Covering a hydrophobic sheet with a helical minibinder

A patch of β-sheet is an awkward thing to grip. This one, on a discoidin domain-containing protein from Alphaproteobacteria, presented mostly isoleucine, valine, alanine and glycine, with a few charged groups nearby. A binder had to cover that greasy surface while accommodating its polar neighbours. Nothing here was measured: all structures and effects on binding were computed.

The target sequence: MRDLAHNIAVRTALTPGIATATADGPVIDLQGFDSAAVIIGTGGIEGDGDFTATLEESDDGEAFSAVAADQLDSNTPESLEADSMTRIGYRGYRRFLRLHLAKNSGTSIAVAAILILGSASTRPVH

The starting binder, 65 residues long: ESLAEQLRKFVKNDIRQFVEEVGDIFGDDDEDVEELAEEVFRQLTRQAEANVKAYEEAEGEEEEE

Predicted structure:
Amino acid sequence: MRDLAHNIAVRTALTPGIATATADGPVIDLQGFDSAAVIIGTGGIEGDGDFTATLEESDDGEAFSAVAADQLDSNTPESLEADSMTRIGYRGYRRFLRLHLAKNSGTSIAVAAILILGSASTRPVH
Amino acid sequence: ESLAEQLRKFVKNDIRQFVEEVGDIFGDDDEDVEELAEEVFRQLTRQAEANVKAYEEAEGEEEEE
Repeated sequence: MRDLAHNIAVRTALTPGIATATADGPVIDLQGFDSAAVIIGTGGIEGDGDFTATLEESDDGEAFSAVAADQLDSNTPESLEADSMTRIGYRGYRRFLRLHLAKNSGTSIAVAAILILGSASTRPVH
Repeated sequence: ESLAEQLRKFVKNDIRQFVEEVGDIFGDDDEDVEELAEEVFRQLTRQAEANVKAYEEAEGEEEEE
């Protein structure tokens, strides 16, 4: 009997660091998976750092655009808060995702993010 | 204060939250959840340590050479 209920992969969406400027995380390929969620964790904020996390999608891994709000299931506030954990669920169908971290003002925020990929079928990616 | 010190605090204070949140997403399968959480913790810690070293090198290592 195949145990397919736990076909889960974890990818880095943003390496742990102190963000001081607008940056993009790595491009993540969803091939072989049919669900994706980003988990964003924050630590301390310096100088009233105001940052916005936006999930971006792409068909080719090169041209990215923001995922439409009706294709997200997100509890992430527009301005990231210190010492918080938030989620962005992806309900879209594009092959590539990227987390965009925009600096709006202030100095910095400690932040990390992971992407959780899930598969409900027997279509493995090797 | 320094970026390296800020990142060390972030790892120490917030990595446990990531581990706990991963566990919550995957439900109550204790063995599989513990293995995934430990791998996530290890990966995040390794990435953070690399960035700490990069910050330290950028911030003042010239004086010690």

The binder laid two helices against the site. Each candidate was made from the best design so far, the reference, and compared with it.

The first candidate was Gln6Tyr/Val22Leu/Tyr55Ile, and its predicted binding was much weaker. Binder Gln6 had rested against target Ile18 and Glu46, Val22 against target Ile114, and Tyr55 had hydrogen-bonded to the backbone of target Ile18. Isoleucine cannot supply that side-chain bond, but the candidate had no reliable pose, and no single mutation could be blamed.

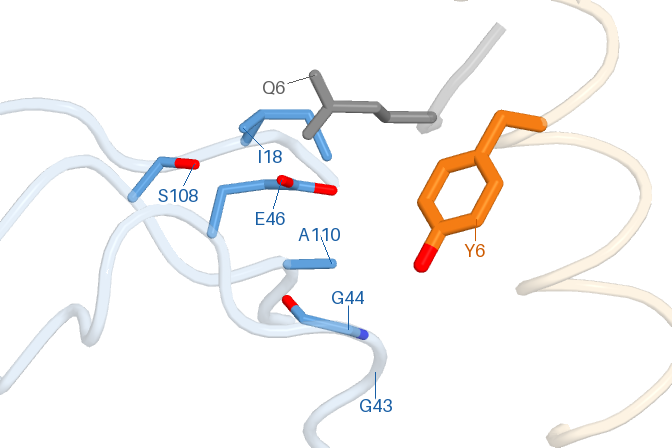
Gln6Tyr overlaid on the reference pose near target Ile18, Glu46 and Ser108, with the old side chain gray, the new one orange and target residues blue. Throughout, dashed lines are the polar contacts of just the one model drawn; the discussion ignores those that don't recur across predictions.

With Gln17Arg, predicted binding was enhanced. The glutamine had made no lasting contact, whereas the arginine lay against target Met85, probably because its longer chain could reach the methionine while leaving its charge exposed. This became the reference.

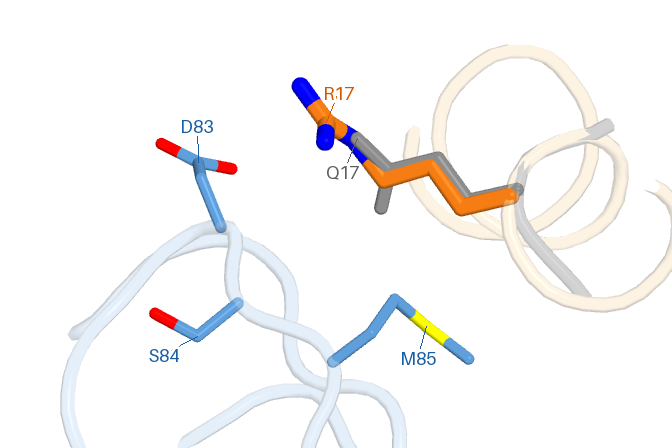
Gln17Arg beside target Asp83, Ser84 and Met85.

After Val22Ile/Asp32Arg, modelled binding improved, and both mutations were kept. Binder position 22 only grazed target Ile114 before and after, and position 32 had no steady partner in either form. The contacts did not explain the gain.

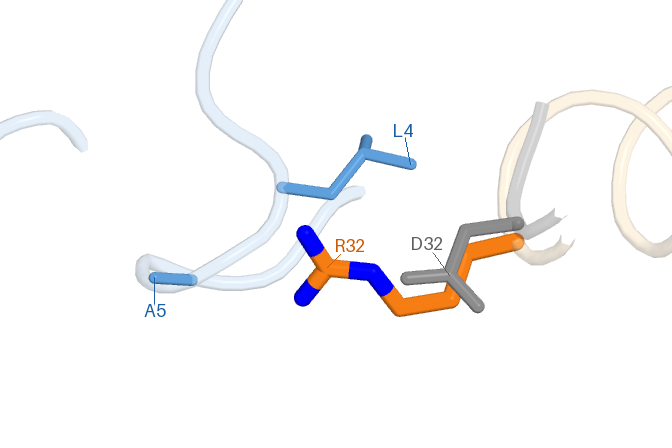
Asp32Arg with target Leu4 and Ala5.

Binding after Leu3Asn/Glu21Asp was predicted to be far weaker. Binder position 3 still touched target Ile18. Glu21, however, had lain across target Ile39 and Met85 and formed a salt bridge with Arg87, and aspartate retained only the Met85 contact. The shorter acid plausibly fell short, although Asn3 may have contributed.

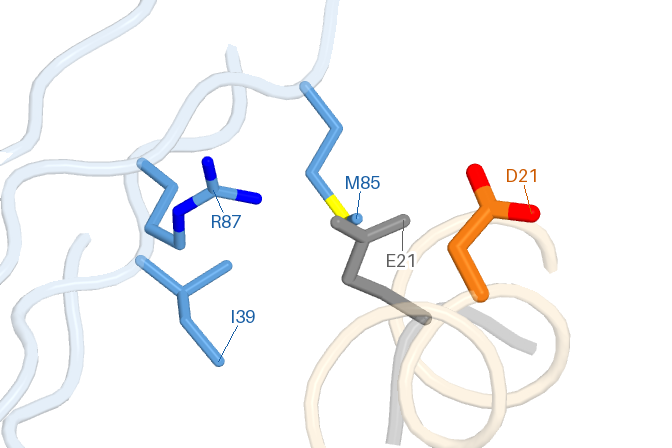
Glu21Asp among target Ile39, Met85 and Arg87.

In the Glu21Tyr/Asp32Met comparison to the starting residues, which meant Glu21Tyr/Arg32Met on the reference, predicted binding was preserved. Tyrosine gave up the salt bridge but covered target Ile39, Met85 and Thr86 and hydrogen-bonded to Asn75, while binder Met32 reached target Ile8. The new contacts may have offset the loss. The reference stayed.

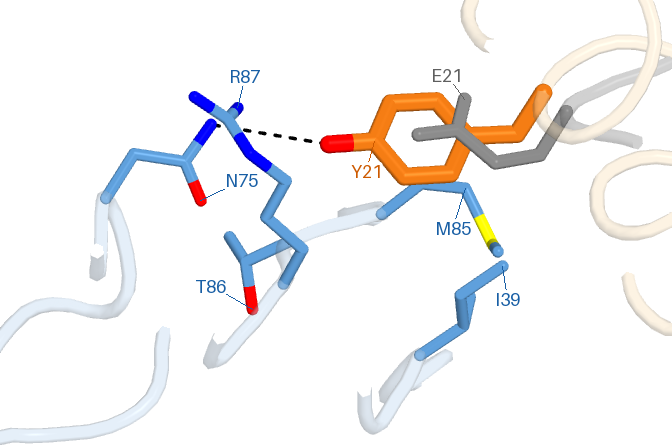
Glu21Tyr with target Ile39, Asn75, Met85, Thr86 and Arg87.

With Asp30Asn, computed binding deteriorated sharply. Neither residue at this binder loop position had a steady target contact, yet binder Arg17 lost its hold on target Asp83 and Met85, and Glu21 left target Ile39. The loop's charge might have helped position the helices, but the local contacts offered no explanation.

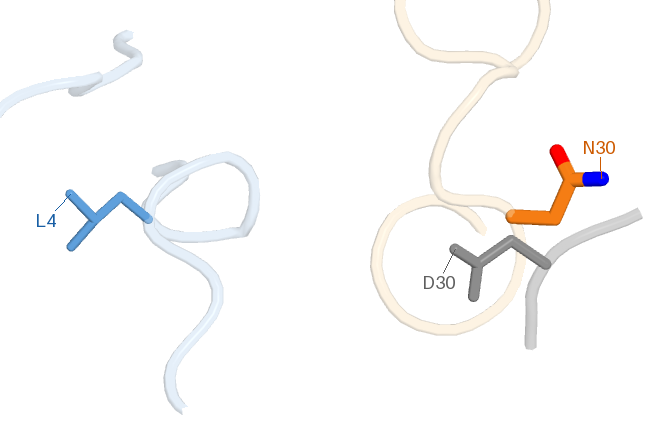
Asp30Asn with target Leu4.

Predicted binding after Ala48Val was much weaker. The alanine, on the binder's second helix, had sat against target Pro16, and with valine no dependable pose emerged. A branched side chain probably did not fit where a methyl group had.

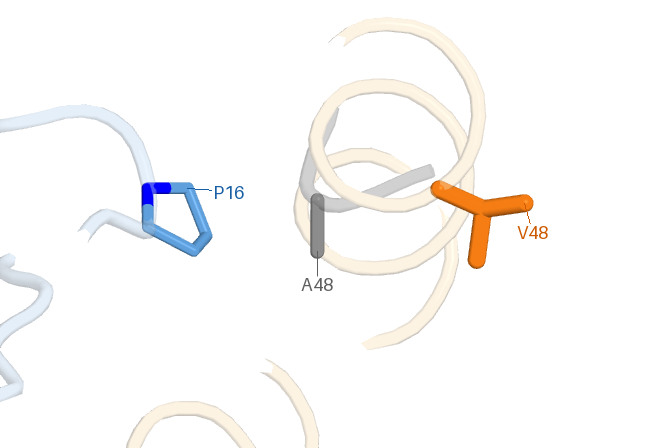
Ala48Val overlaid on the reference pose beside target Pro16.

The Gln6Ser/Val33Trp candidate showed greatly diminished binding in the model. Binder Ser6 kept target Ile18 but no longer reached Glu46. Trp33 found target Ile8, while binder Phe10, Arg17 and Phe18 each lost contact with part of the site. Either the shortened side chain or the added bulk could have unsettled the first helix.

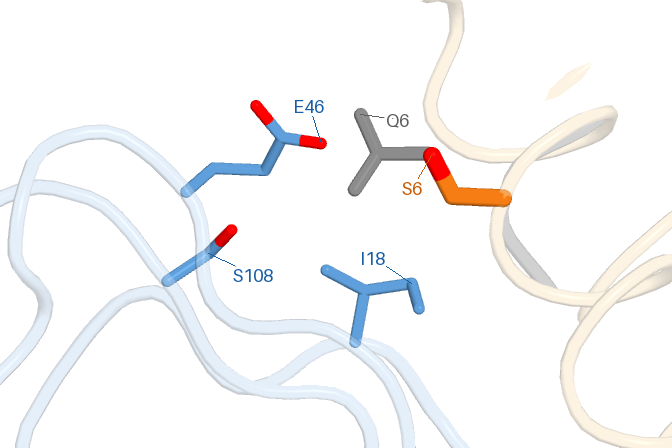
Gln6Ser near target Ile18, Glu46 and Ser108.

After Glu1Arg, predicted binding remained comparable. The mutation removed a negative charge from beside target Glu46, but the arginine found no stable partner. Relieving that repulsion apparently counted for little at a chain end, and the mutation was not kept.

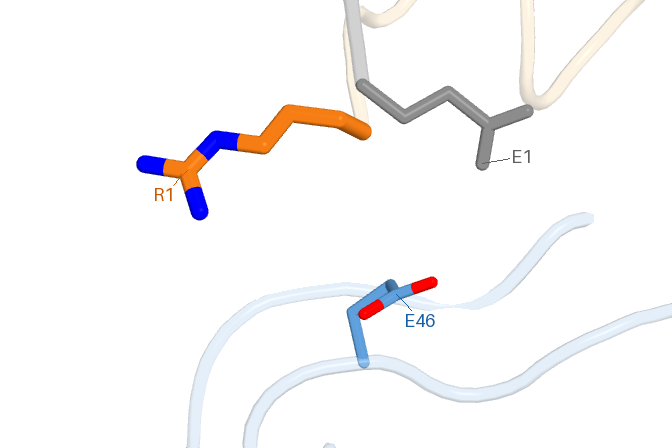
Glu1Arg with target Glu46.

Binding after Leu3Glu/Asp24Ser/Ala48Asn was computed to be far weaker. Binder Leu3 had touched target Ile18, Asp24 had brushed target Arg87, and Ala48 had met target Pro16. The candidate could not be placed with confidence. Crowding at position 48 would agree with the valine result, but was not isolated here.

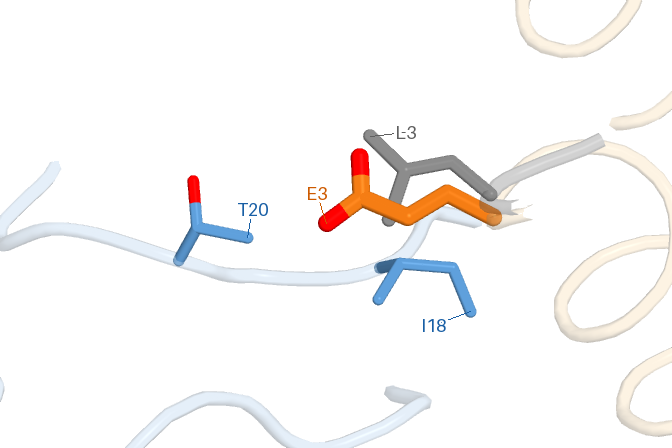
Leu3Glu overlaid on the reference pose near target Ile18 and Thr20.

With Glu1Gln/Leu3Pro/Phe26Leu, modelled binding was enhanced, and this became the reference. Binder Gln1 removed the like charge near target Glu46, Pro3 only skimmed target Ile18, and Leu26 covered target Ile8 and Ile116 as phenylalanine had. Elsewhere, binder Gln6 gained a hydrogen bond to target Ser108, and Ile22 and Leu36 settled onto target Ile114 and Ile8 respectively. The helices may have seated better, with the credit belonging to the set.

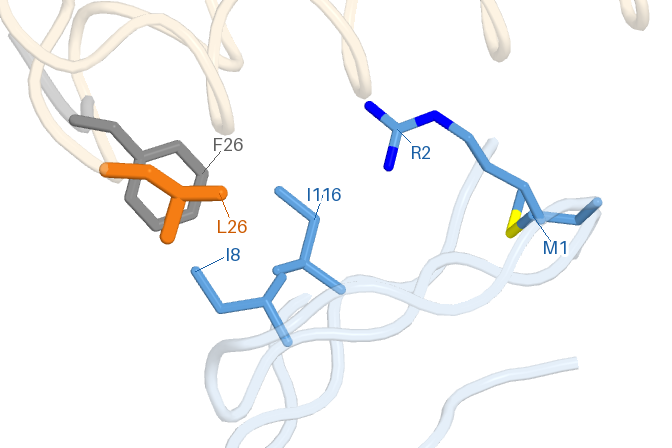
Phe26Leu with target Met1, Arg2, Ile8 and Ile116.

After Leu36Trp, predicted binding deteriorated. Tryptophan retained the leucine's contacts with target Ile8 and Val10 and added Ala9, but binder Leu26 lost target Ile116. The large ring seemed to gain surface at its neighbour's expense.

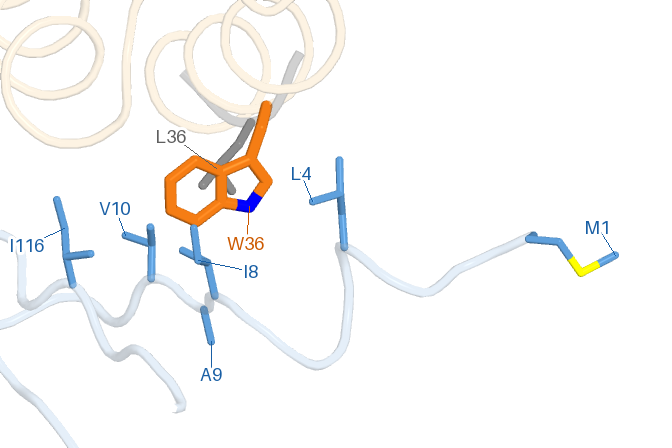
Leu36Trp among target Ile8, Ala9, Val10 and Ile116.

Binding after Val40Leu/Leu44Met/Ala48Leu was expected to be much weaker. All lay along the binder's second helix. Position 40 lost target Val10, position 44 lost target Ile114 and only brushed Pro16, and position 48 lost Pro16 altogether. Each side chain remained hydrophobic, so shape was the likely problem.

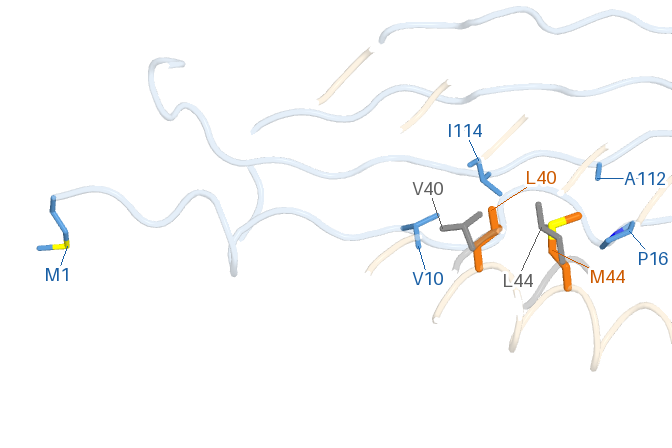
Val40Leu and Leu44Met near target Val10, Pro16, Ala112 and Ile114.

For Ile15Val/Leu36Arg/Leu44Tyr, predicted binding was greatly diminished. Binder position 15 withdrew from target Pro16. Arg36 hydrogen-bonded to the backbone of target Ile8 but abandoned Val10, and Tyr44 exchanged target Ile114 for Ala112. Binder Gln6 also lost contacts. The new bond apparently could not repay the disturbed hydrophobic packing.

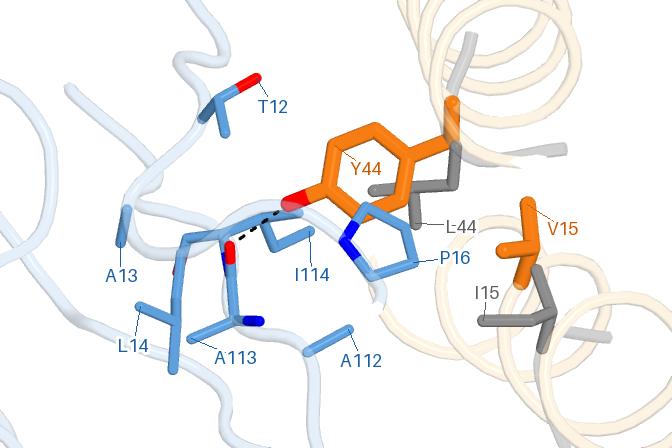
Leu44Tyr and Ile15Val near target Thr12, Pro16, Ala112 and Ile114.

After Ser2Leu/Ile15Leu, computed binding improved, giving a new reference. Binder position 2 had no steady contact either way, and Leu15 only grazed target Pro16 and Ala112, where isoleucine had rested on Pro16. Binder Ile25 gained target Ile116, while Gln6 lost target Glu46. These small shifts did not clearly account for the improvement.

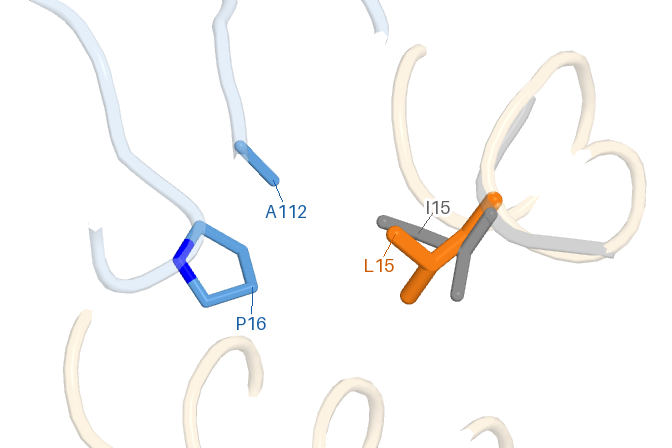
Ile15Leu beside target Pro16 and Ala112.

Predicted binding after Val40Ile/Glu62Ala was about the same. Isoleucine, branched at the β-carbon like valine, kept both target Val10 and Ile114, which may explain why it was tolerated. Binder position 62 stayed out of the interface. Neither mutation was carried forward.

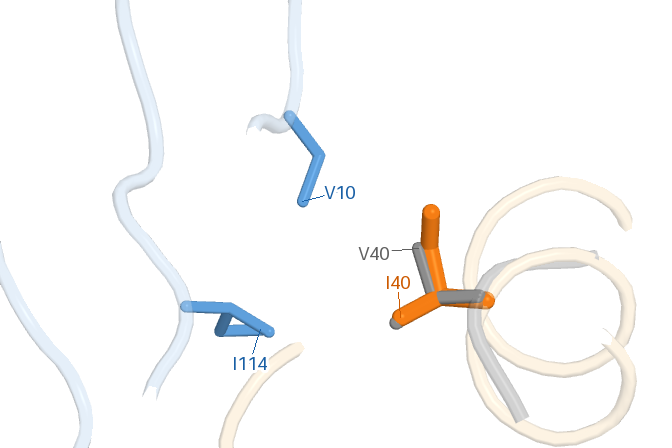
Val40Ile with target Val10 and Ile114.

With Phe10Leu, modelled binding was severely diminished. The binder's ring had spread over target Gly41, Thr42 and Gly43 and over Ala110, Val111 and Ala112. Leucine reached only Thr42 and Ala110. Glycine and alanine leave a low, open surface, which a flat ring probably covered much better.

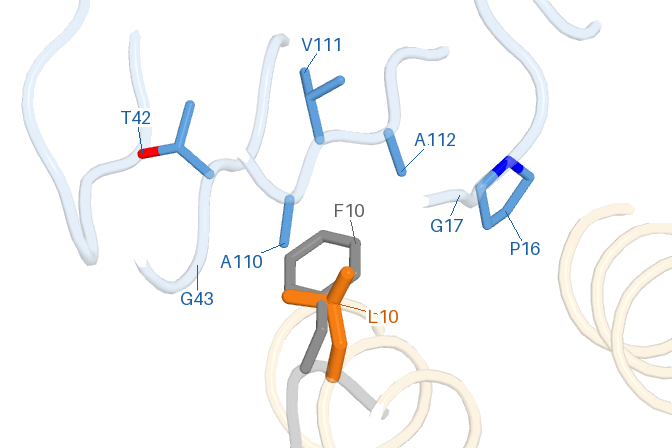
Phe10Leu over target Thr42, Gly43, Ala110, Val111 and Ala112.

After Gln6Asp/Phe18Ile/Ile22Phe, predicted binding deteriorated steeply. Binder Asp6 lost the hydrogen bonds to target Ser108 and the Gly44 backbone, and placed a negative charge near Glu46. At binder position 18, isoleucine lost target Ile39 and Ala113. Phe22 added target Val10 and Ile116 to its Ile114 contact, but the combination still fell well behind the reference.

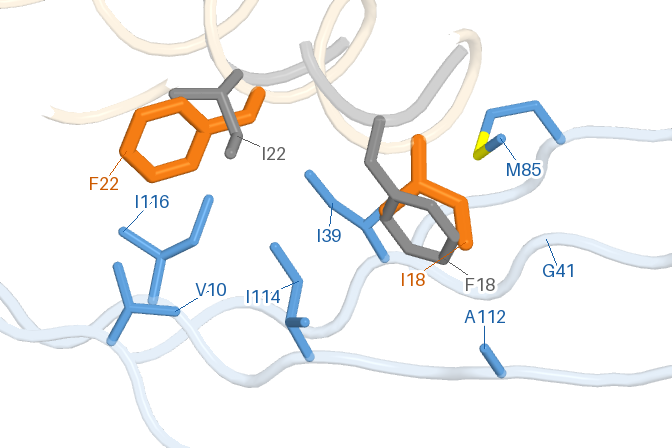
Phe18Ile and Ile22Phe near target Val10, Ile39, Gly41, Met85, Ala112, Ile114 and Ile116.

The best design overall was therefore the reference that emerged from Ser2Leu/Ile15Leu, carrying Glu1Gln/Ser2Leu/Leu3Pro/Ile15Leu/Gln17Arg/Val22Ile/Phe26Leu/Asp32Arg. It had a confidently modelled interface and was predicted to bind far better than the start.

Its sequence: QLPAEQLRKFVKNDLRRFVEEIGDILGDDDERVEELAEEVFRQLTRQAEANVKAYEEAEGEEEEE

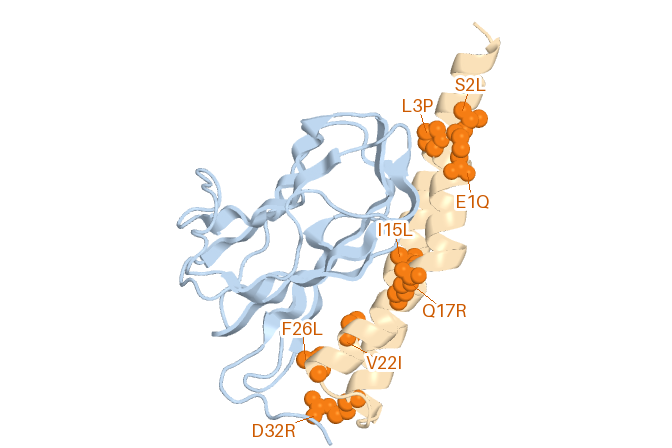
The final complex, with the target pale blue, the binder pale orange and the side chains that differ from the start as orange spheres.

What, then, did this target want? The predictions favored aromatic rings on the sheet, most clearly binder Phe10 over the glycine and alanine patch, with Phe18 alongside it spanning target Ile39 to Ile114. Around them they favored moderate aliphatic side chains at binder positions 22, 25, 26, 36, 40 and 44, covering target Ile8, Val10, Pro16, Ile114 and Ile116. Binder Leu7 and a small Ala48 met target Pro16.

At the rim, they favored side chains with reach: binder Arg17 on target Met85, Glu21 toward target Arg87, and Gln6 toward target Ser108 and Gly44. Tyrosine at 21 was tolerated in one combination. Binder Gln47, Asn51 and Tyr55 supplied hydrogen bonds to target Thr12 and the backbones of Pro16 and Ile18, though none was tested alone.

The predictions argued against enlarging binder Ala48, putting tryptophan at 36, trading the ring at 10 for leucine, or replacing loop Asp30 with asparagine. Shortening Gln6 or Glu21 also looked unfavorable, although only in combination with other mutations.